The starting design is a nanobody directed at an antibiotic biosynthesis monooxygenase from Gammaproteobacteria.

Target sequence: MMISVFAVMIAKAGKKQQVLEIARANLNTVRAEQGCHEYRLVEDASDAGAFQKKLGEESFAFIEQWESMVALEAHLTTPHMQAYAKNTKDLLEDSAIYVMQSAD

Starting nanobody: QVQLQESGGGLVQAGGSLRLSCAASGSGFSLYNMGWYRQAPGKQRELVAVITFEGTDYADSVKGRFTISRDNAKNTVYLQMDSLRPEDTAVYYCNAEFHAYFTASYWGQGTQVTVSS

Predicted starting complex, target first:
């Protein structure tokens, strides 16, 4: 059962680009994990119109697809994700993690 | 978020044994690194034992005497304390750490262990 994740990261004022640098450096390692089908960084699009709800100026998100809940859980316990968390802990203000499955 | 509740503390004679338990509430217990810390009066809180995804580790002062373990089915982490010494007297705290999308650390209220000579 495919698992989708939308993980919003809210950086401290002025720290978004530092967090993004750390996240970008991790992308290829995560994408090589068994069961990773998608792993991307996104931020607010400019000019999307009145229907857009913004993530925020100091915010970005991960868009992820994992083969199963087991694959997602393995991802969360890897050394490179442990390192990501430790390297960003003083740069992040908050986060919101949405873990979703197919509603088809 | 996880809430932690320690139990099993008490008074024991030197050379004796005690087993501490820490019950975690909430989901996702298997995703946390778990640990035991202790704080004696007038001292800073110090690491006693940790159980991570890579294994266990211990403070030098307790190696060979204390054993950390976990039961993910019961959402519980344990500290088996053998060959207790008066210098092991402290409040023992359970700790849970999440290190993935973010870092979060959660602490229990503590349980008193007193080792009499």
């Amino acid at each position: 059962m495919m698992i989708s994740v939308f993980a919003v990261m809210i950086a401290k004022a002025g720290k978004k680009q530092q967090v993004l640098e750390i996240a970008r450096a991790n992308l290829n390692t995560v994408r090589a994990e068994q069961g990773c089908h998608e792993y991307r960084l996104v931020e607010d699009a400019s000019d999307a119109g009145a229907f857009q709800k913004k993530l925020g100026e100091e915010s970005f998100a991960f868009i992820e697809q994992w083969e199963s809940m087991v694959a997602l859980e393995a991802h969360l316990t890897t050394p490179h994700m442990q390192a990501y968390a430790k390297n960003t802990k003083d740069l992040l203000e908050d986060s919101a993690i949405y873990v979703m499955q197919s509603a088809d | 978020q996880v809430q932690l509740q320690e139990s099993g503390g008490g008074l024991v004679q030197a050379g004796g044994s005690l087993r501490l338990s820490c019950a975690a509430s909430g989901s996702g217990f298997s995703l946390y690194n778990m640990g035991w810390y202790r704080q004696a009066p007038g001292k800073q809180r110090e690491l006693v034992a940790v159980i991570t995804f890579e294994g266990t580790d211990y403070a030098d002062s307790v190696k060979g005497r204390f054993t950390i373990s976990r039961d993910n089915a019961k959402n519980t982490v344990y500290l088996q304390m053998d060959s207790l010494r008066p210098e092991d007297t402290a409040v023992y705290y359970c700790n849970a750490e999440f290190h993935a999308y973010f870092t979060a650390s959660y602490w229990g209220q503590g349980t008193q262990v007193t080792v009499s000579s």

All structures are predictions, and each change's effect on binding is computed rather than measured. Residues are numbered sequentially along each chain, not by an antibody scheme.

The nanobody's CDR3 places Y101 between the target's strands and a helix, against A7, M9, L76 and I97, with a hydrogen bond to E64. Beside it, binder A100 rests on target L76 and F102 on target I97, while T103 hydrogen-bonds to the target's A85 backbone and leans on its K89. Binder N33 and the backbone of H99 both hydrogen-bond to target Q82. From CDR1, L31 meets target E73 and L76, and from CDR2, F53 covers target T77 and Q82.

## Design 1: positions 30, 53, 101 and 103

With S30->R + F53->N + Y101->W + T103->S, predicted binding is improved, and this becomes the running best. R30 forms a salt bridge with target E73, where serine had no stable partner. W101 keeps the tyrosine's contacts, extends its larger ring to target V5, F62 and L72, and adds a backbone hydrogen bond to target Y84. Binder H99 also gains target A85.

On the other side, N53 loses target Q82, and S103 loses target K89 while keeping its hydrogen bond. The fuller pocket and new charge pair plausibly outweigh these losses, but no mutation can be credited alone.

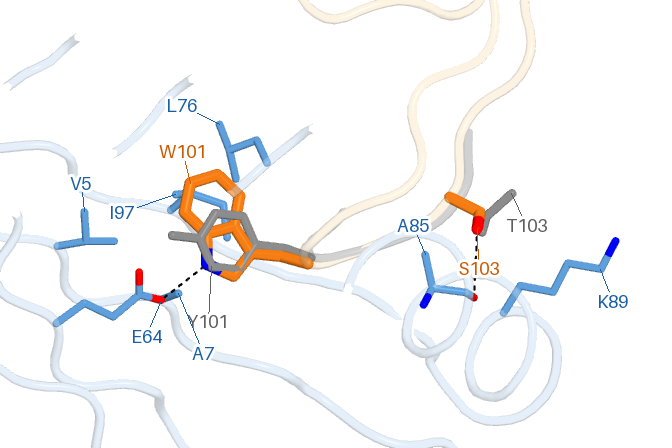
Y101->W + T103->S near target V5, E64, L76 and A85, with old side chains gray, new ones orange and target residues blue. In every panel, a dashed line is a polar contact in that particular model; only those that persist from model to model count as bonds in the text.

## Design 2: positions 31, 54, 102 and 103

L31->I + E54->Y + F102->L + S103->G is far inferior by the score. The complex cannot be placed reliably, so its contacts are unknown. Binder E54 only grazed target P79, whereas the other replaced residues held target E73, L76, I97 and A85, making those changes the likelier causes.

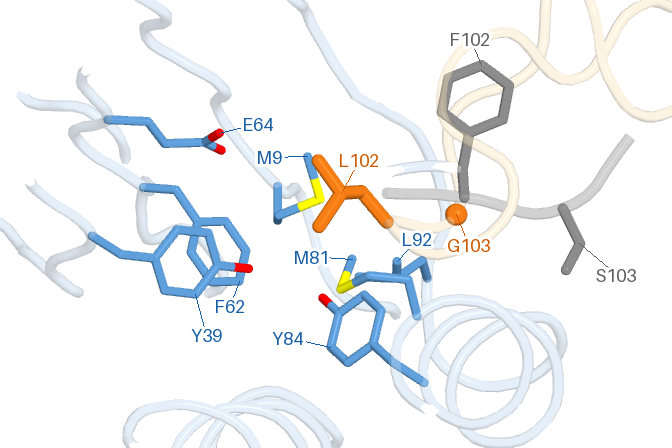
F102->L + S103->G, with target residues including M9, F62, M81 and Y84.

## Design 3: positions 53, 99, 100 and 102

After N53->D + H99->Q + A100->V + F102->V, predicted affinity decreases sharply, and no dependable binding geometry emerges. The old residues touched target T77, Q82, A85, L76 and I97. Much of the support around binder W101 changes at once, so this design cannot separate the effects.

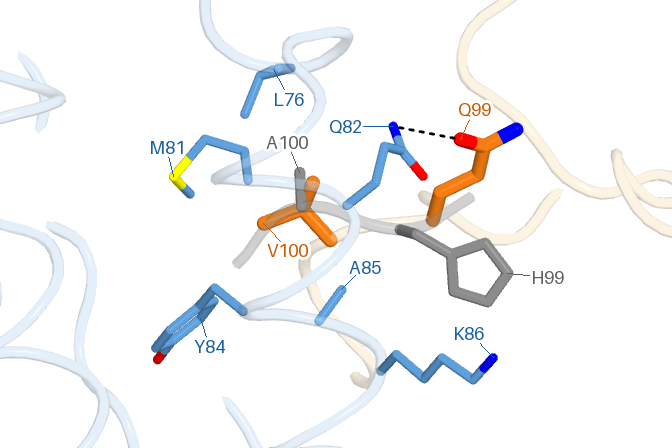
H99->Q + A100->V, shown with target L76, M81, Q82 and A85.

## Design 4: position 100

A100->V alone makes the modelled interaction much weaker, again without a trustworthy pose. Alanine's methyl group lies against target L76, and there is probably no room for branched valine. This mutation could be enough to account for the previous result.

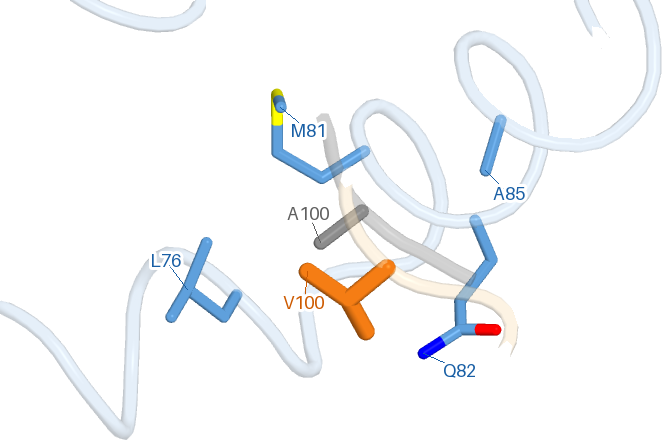
A100->V with target L76, M81, Q82 and A85.

## Design 5: position 102

F102->N reduces predicted binding. Ring packing against target I97 is exchanged for a hydrogen bond to target S95. A polar side chain must shed water to make such a bond, which may be poor compensation for a lost hydrophobic contact.

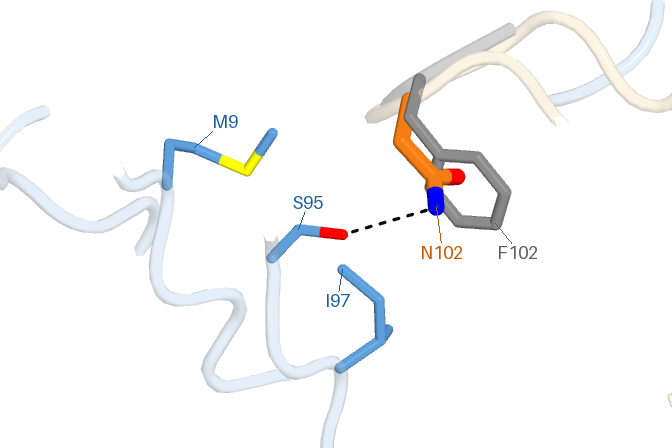
F102->N beside target M9, S95 and I97.

## Design 6: position 99

With H99->T, predicted affinity decreases greatly. Threonine still touches target Q82 but loses the backbone hydrogen bond to it, along with the contact with target A85. Binder S103 picks up target K89, evidently too little in return. Branching close to the main chain may shift the loop, showing how a side-chain change can cost a backbone bond.

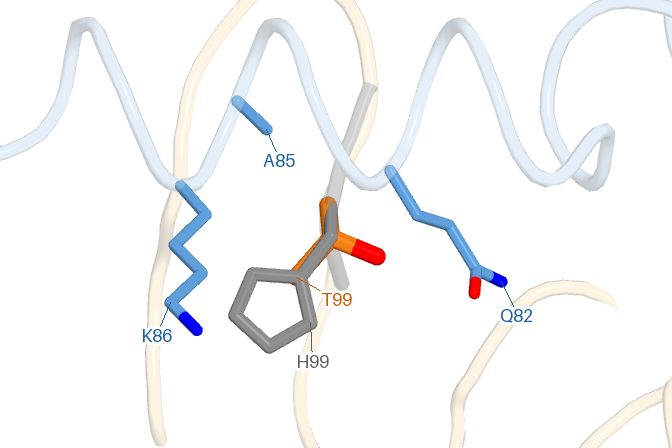
H99->T next to target Q82, A85 and K86.

## Design 7: position 53

N53->F, a return to the starting residue, is superior by the score and joins the running best. Asparagine reached only target T77, whereas the phenyl ring spans both T77 and Q82. That broader coverage seems to matter more than the contact binder L31 loses with target L76. A successful combination such as design 1 can thus contain an unfavorable mutation.

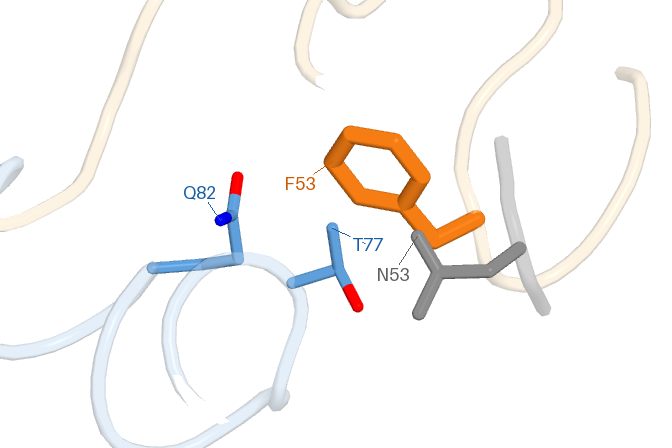
N53->F with target T77 and Q82.

## Design 8: position 103

Under S103->D, the modelled interaction gets much weaker. Aspartate lies against target A85 and K89, but forms no salt bridge and loses serine's hydrogen bond to the A85 backbone, probably because a carboxylate cannot donate one. Binder N33 and H99 also lose their hydrogen bonds to target Q82, and H99 leaves target A85.

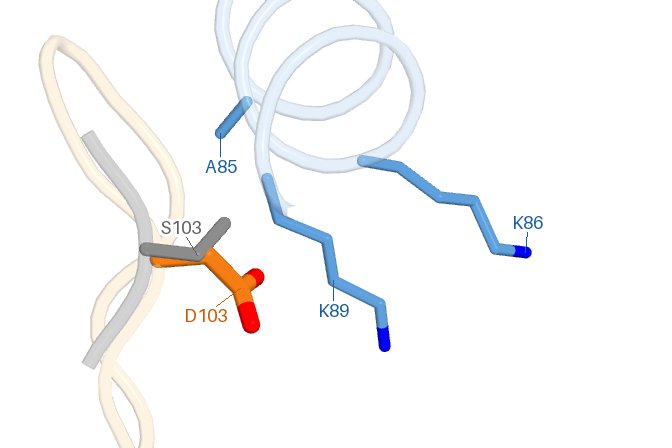
S103->D alongside target A85, K86 and K89.

## Design 9: position 31

L31->H leaves predicted binding greatly reduced. Histidine keeps leucine's contact with target E73 and regains target L76, so the contacts do not explain the drop.

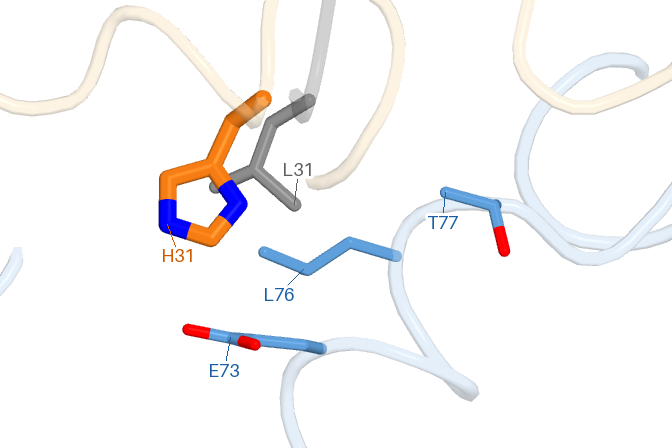
L31->H near target E73, L76 and T77.

## Design 10: position 53

F53->I is inferior by the score. Isoleucine just brushes target T77 and no longer covers target Q82, which also loses its hydrogen bond with binder N33. Hydrophobicity alone appears insufficient here, and the flat ring may help hold that glutamine in position.

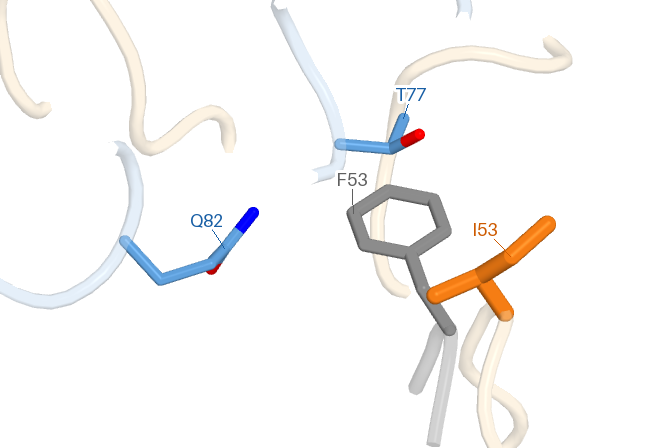
F53->I beside target T77 and Q82.

## Design 11: position 28

With G28->K, predicted affinity increases, and the mutation is carried into the running best. Glycine made no lasting contact, while lysine lies against target E73 and forms a salt bridge with it. Binder R30 already pairs with this glutamate, so the gain likely comes from additional charge complementarity with no existing contact given up.

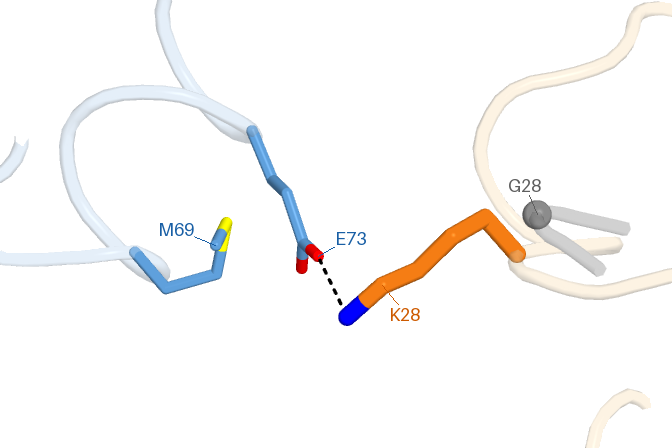
G28->K with target M69 and E73.

## Design 12: positions 30, 53, 101 and 102

R30->N + F53->H + W101->E + F102->W greatly weakens the modelled interaction. N30 gives up the salt bridge to target E73, and H53 retains only target T77. E101 finds hydrogen bonds to target Y39 and H75, but abandons most of tryptophan's packing and brings a negative charge near target E64.

W102 takes over part of the vacated pocket at target V5, A7 and L76, yet the binder's hydrogen bonds to target Q82 disappear. Both repulsion and lost anchoring probably contribute.

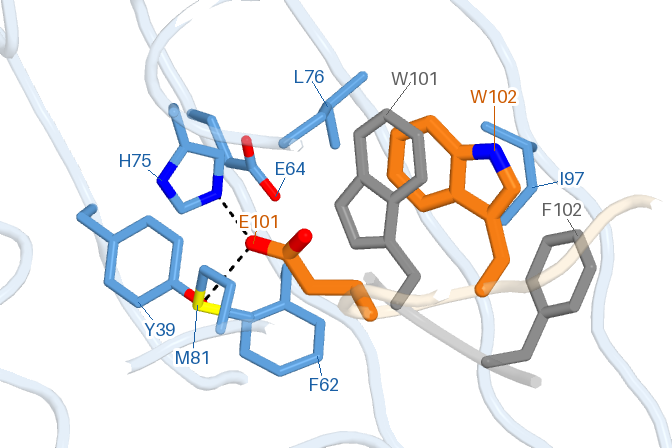
W101->E + F102->W among target Y39, F62, E64, H75 and I97.

## Design 13: positions 28, 33, 53 and 101

For K28->G + N33->D + F53->P + W101->Y, predicted binding is sharply reduced. G28 cannot pair with target E73, D33 loses the hydrogen bond to target Q82, and P53 reaches only target T77. Y101 still bonds to target E64 but relinquishes the target's V5, F62, L72 and Y84. Every CDR loses something, and their shares cannot be separated.

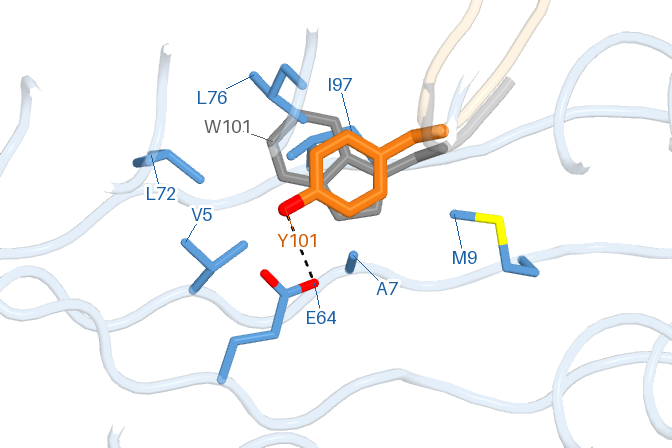
W101->Y amid target V5, A7, M9, E64, L72, L76 and I97.

## Design 14: positions 54, 99, 100 and 101

E54->D + H99->F + A100->V + W101->Y proves far inferior by the score, with no reliable structure to interpret. The replaced CDR3 residues engaged target Q82, L76 and the pocket around E64. A100->V is a reasonable suspect, given its effect alone.

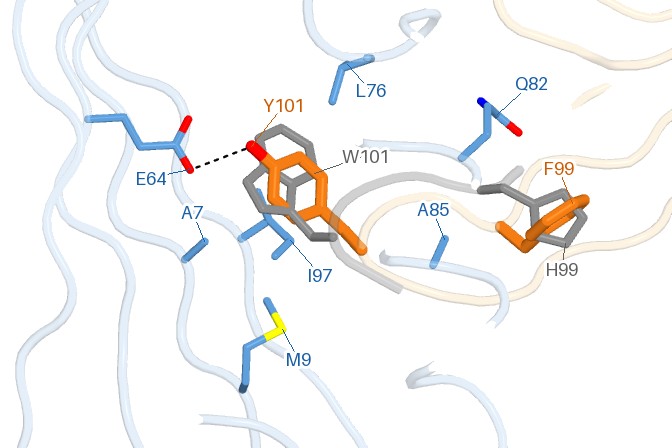
H99->F + W101->Y, drawn with target M9, E64, L76, Q82 and A85.

## Design 15: positions 28, 30, 53 and 54

K28->V + R30->Q + F53->S + E54->I decreases predicted affinity steeply. The salt bridges to target E73 vanish, S53 scarcely reaches target T77, and I54 finds no steady partner. Binder N33 loses its bond to target Q82, and H99 its packing on target Q82 and A85. A new contact between binder F98 and target L76 apparently cannot offset so much.

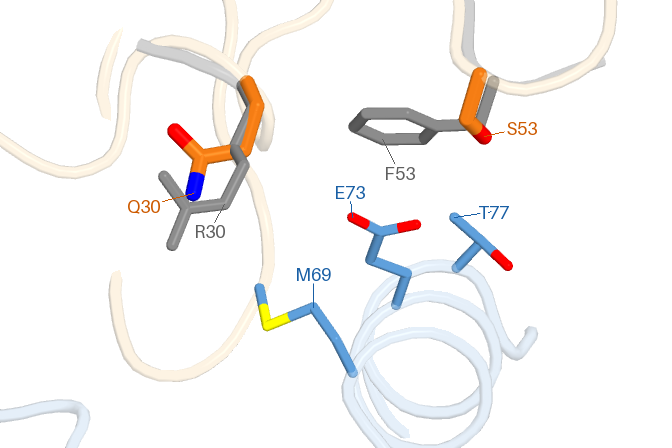
R30->Q + F53->S near target M69, E73 and T77, with the old binder superimposed on the new pose.

## Design 16: position 99

With H99->F, the modelled interaction gets weaker. Phenylalanine preserves histidine's backbone bond to target Q82 and its packing along target Q82, A85 and K86. The cost seems to fall on its neighbors: binder W101 loses its hydrogen bond to target Y84, and S103 its bond to target A85. The larger ring may nudge CDR3 out of alignment.

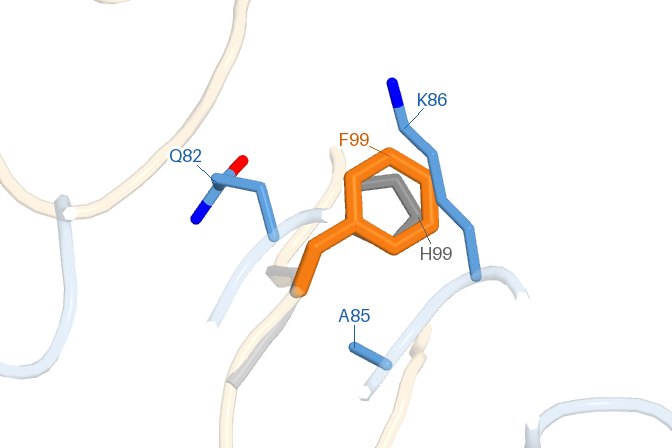
H99->F against target Q82, A85 and K86.

## Design 17: positions 33, 53, 99 and 102

Following N33->R + F53->P + H99->N + F102->L, predicted binding is greatly reduced and the nanobody's placement is uncertain. The binder residues surrounding target Q82 all change, together with the ring on target I97, which plausibly removes too much support.

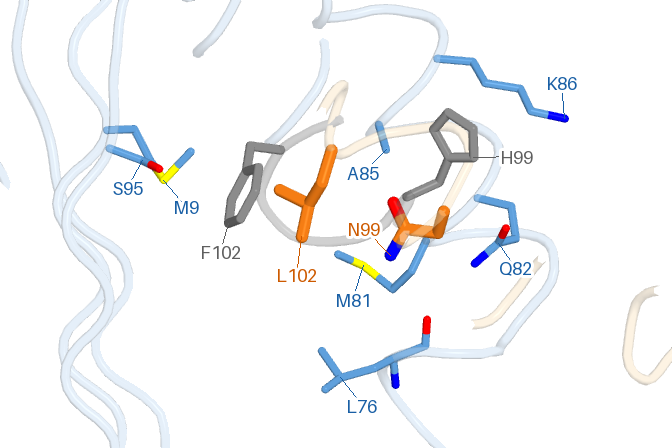
H99->N + F102->L, overlaid on the earlier design's pose, near target M9, Q82, A85 and S95.

## The resulting nanobody

Design 11 is the best overall and is far superior to the start by the score. It carries G28->K + S30->R + Y101->W + T103->S, and its interface is predicted with confidence.

Final sequence: QVQLQESGGGLVQAGGSLRLSCAASGSKFRLYNMGWYRQAPGKQRELVAVITFEGTDYADSVKGRFTISRDNAKNTVYLQMDSLRPEDTAVYYCNAEFHAWFSASYWGQGTQVTVSS

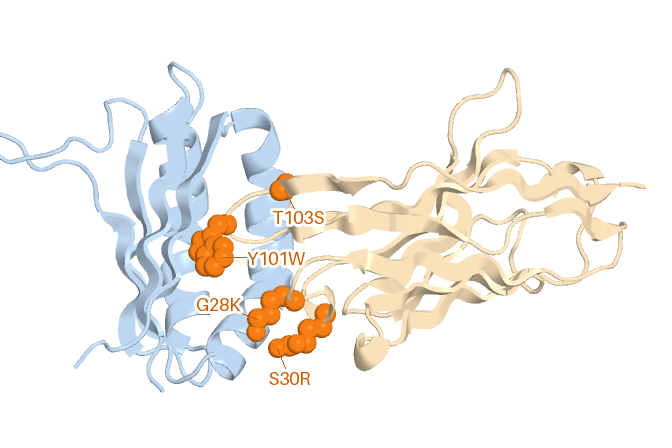
The whole final complex, with the target pale blue, the binder pale orange and side chains that differ from the start as orange spheres.

The predictions favor a large aromatic residue at binder position 101. Tryptophan fills the target pocket lined by V5, A7, M9, F62, L72, L76 and I97 while hydrogen-bonding to E64, although its contribution is never tested alone. Around it, the preferred binder residues are histidine at 99, a small alanine at 100, phenylalanine at 102 and a small hydroxyl side chain at 103. Target Q82 is best served by binder N33, H99 and the ring of F53, and target E73 by positive side chains at binder positions 28 and 30, with leucine at 31.

On the binder, the predictions argue against branching near the backbone at 53, 99 or 100, phenylalanine at 99, polar replacements for L31 or F102, and negative charge at 103 or, less certainly, 101. Above all, they favor adding contacts at the edge of the interface while leaving the pocket filled and the hydrogen bonds to target Q82, Y84 and A85 intact.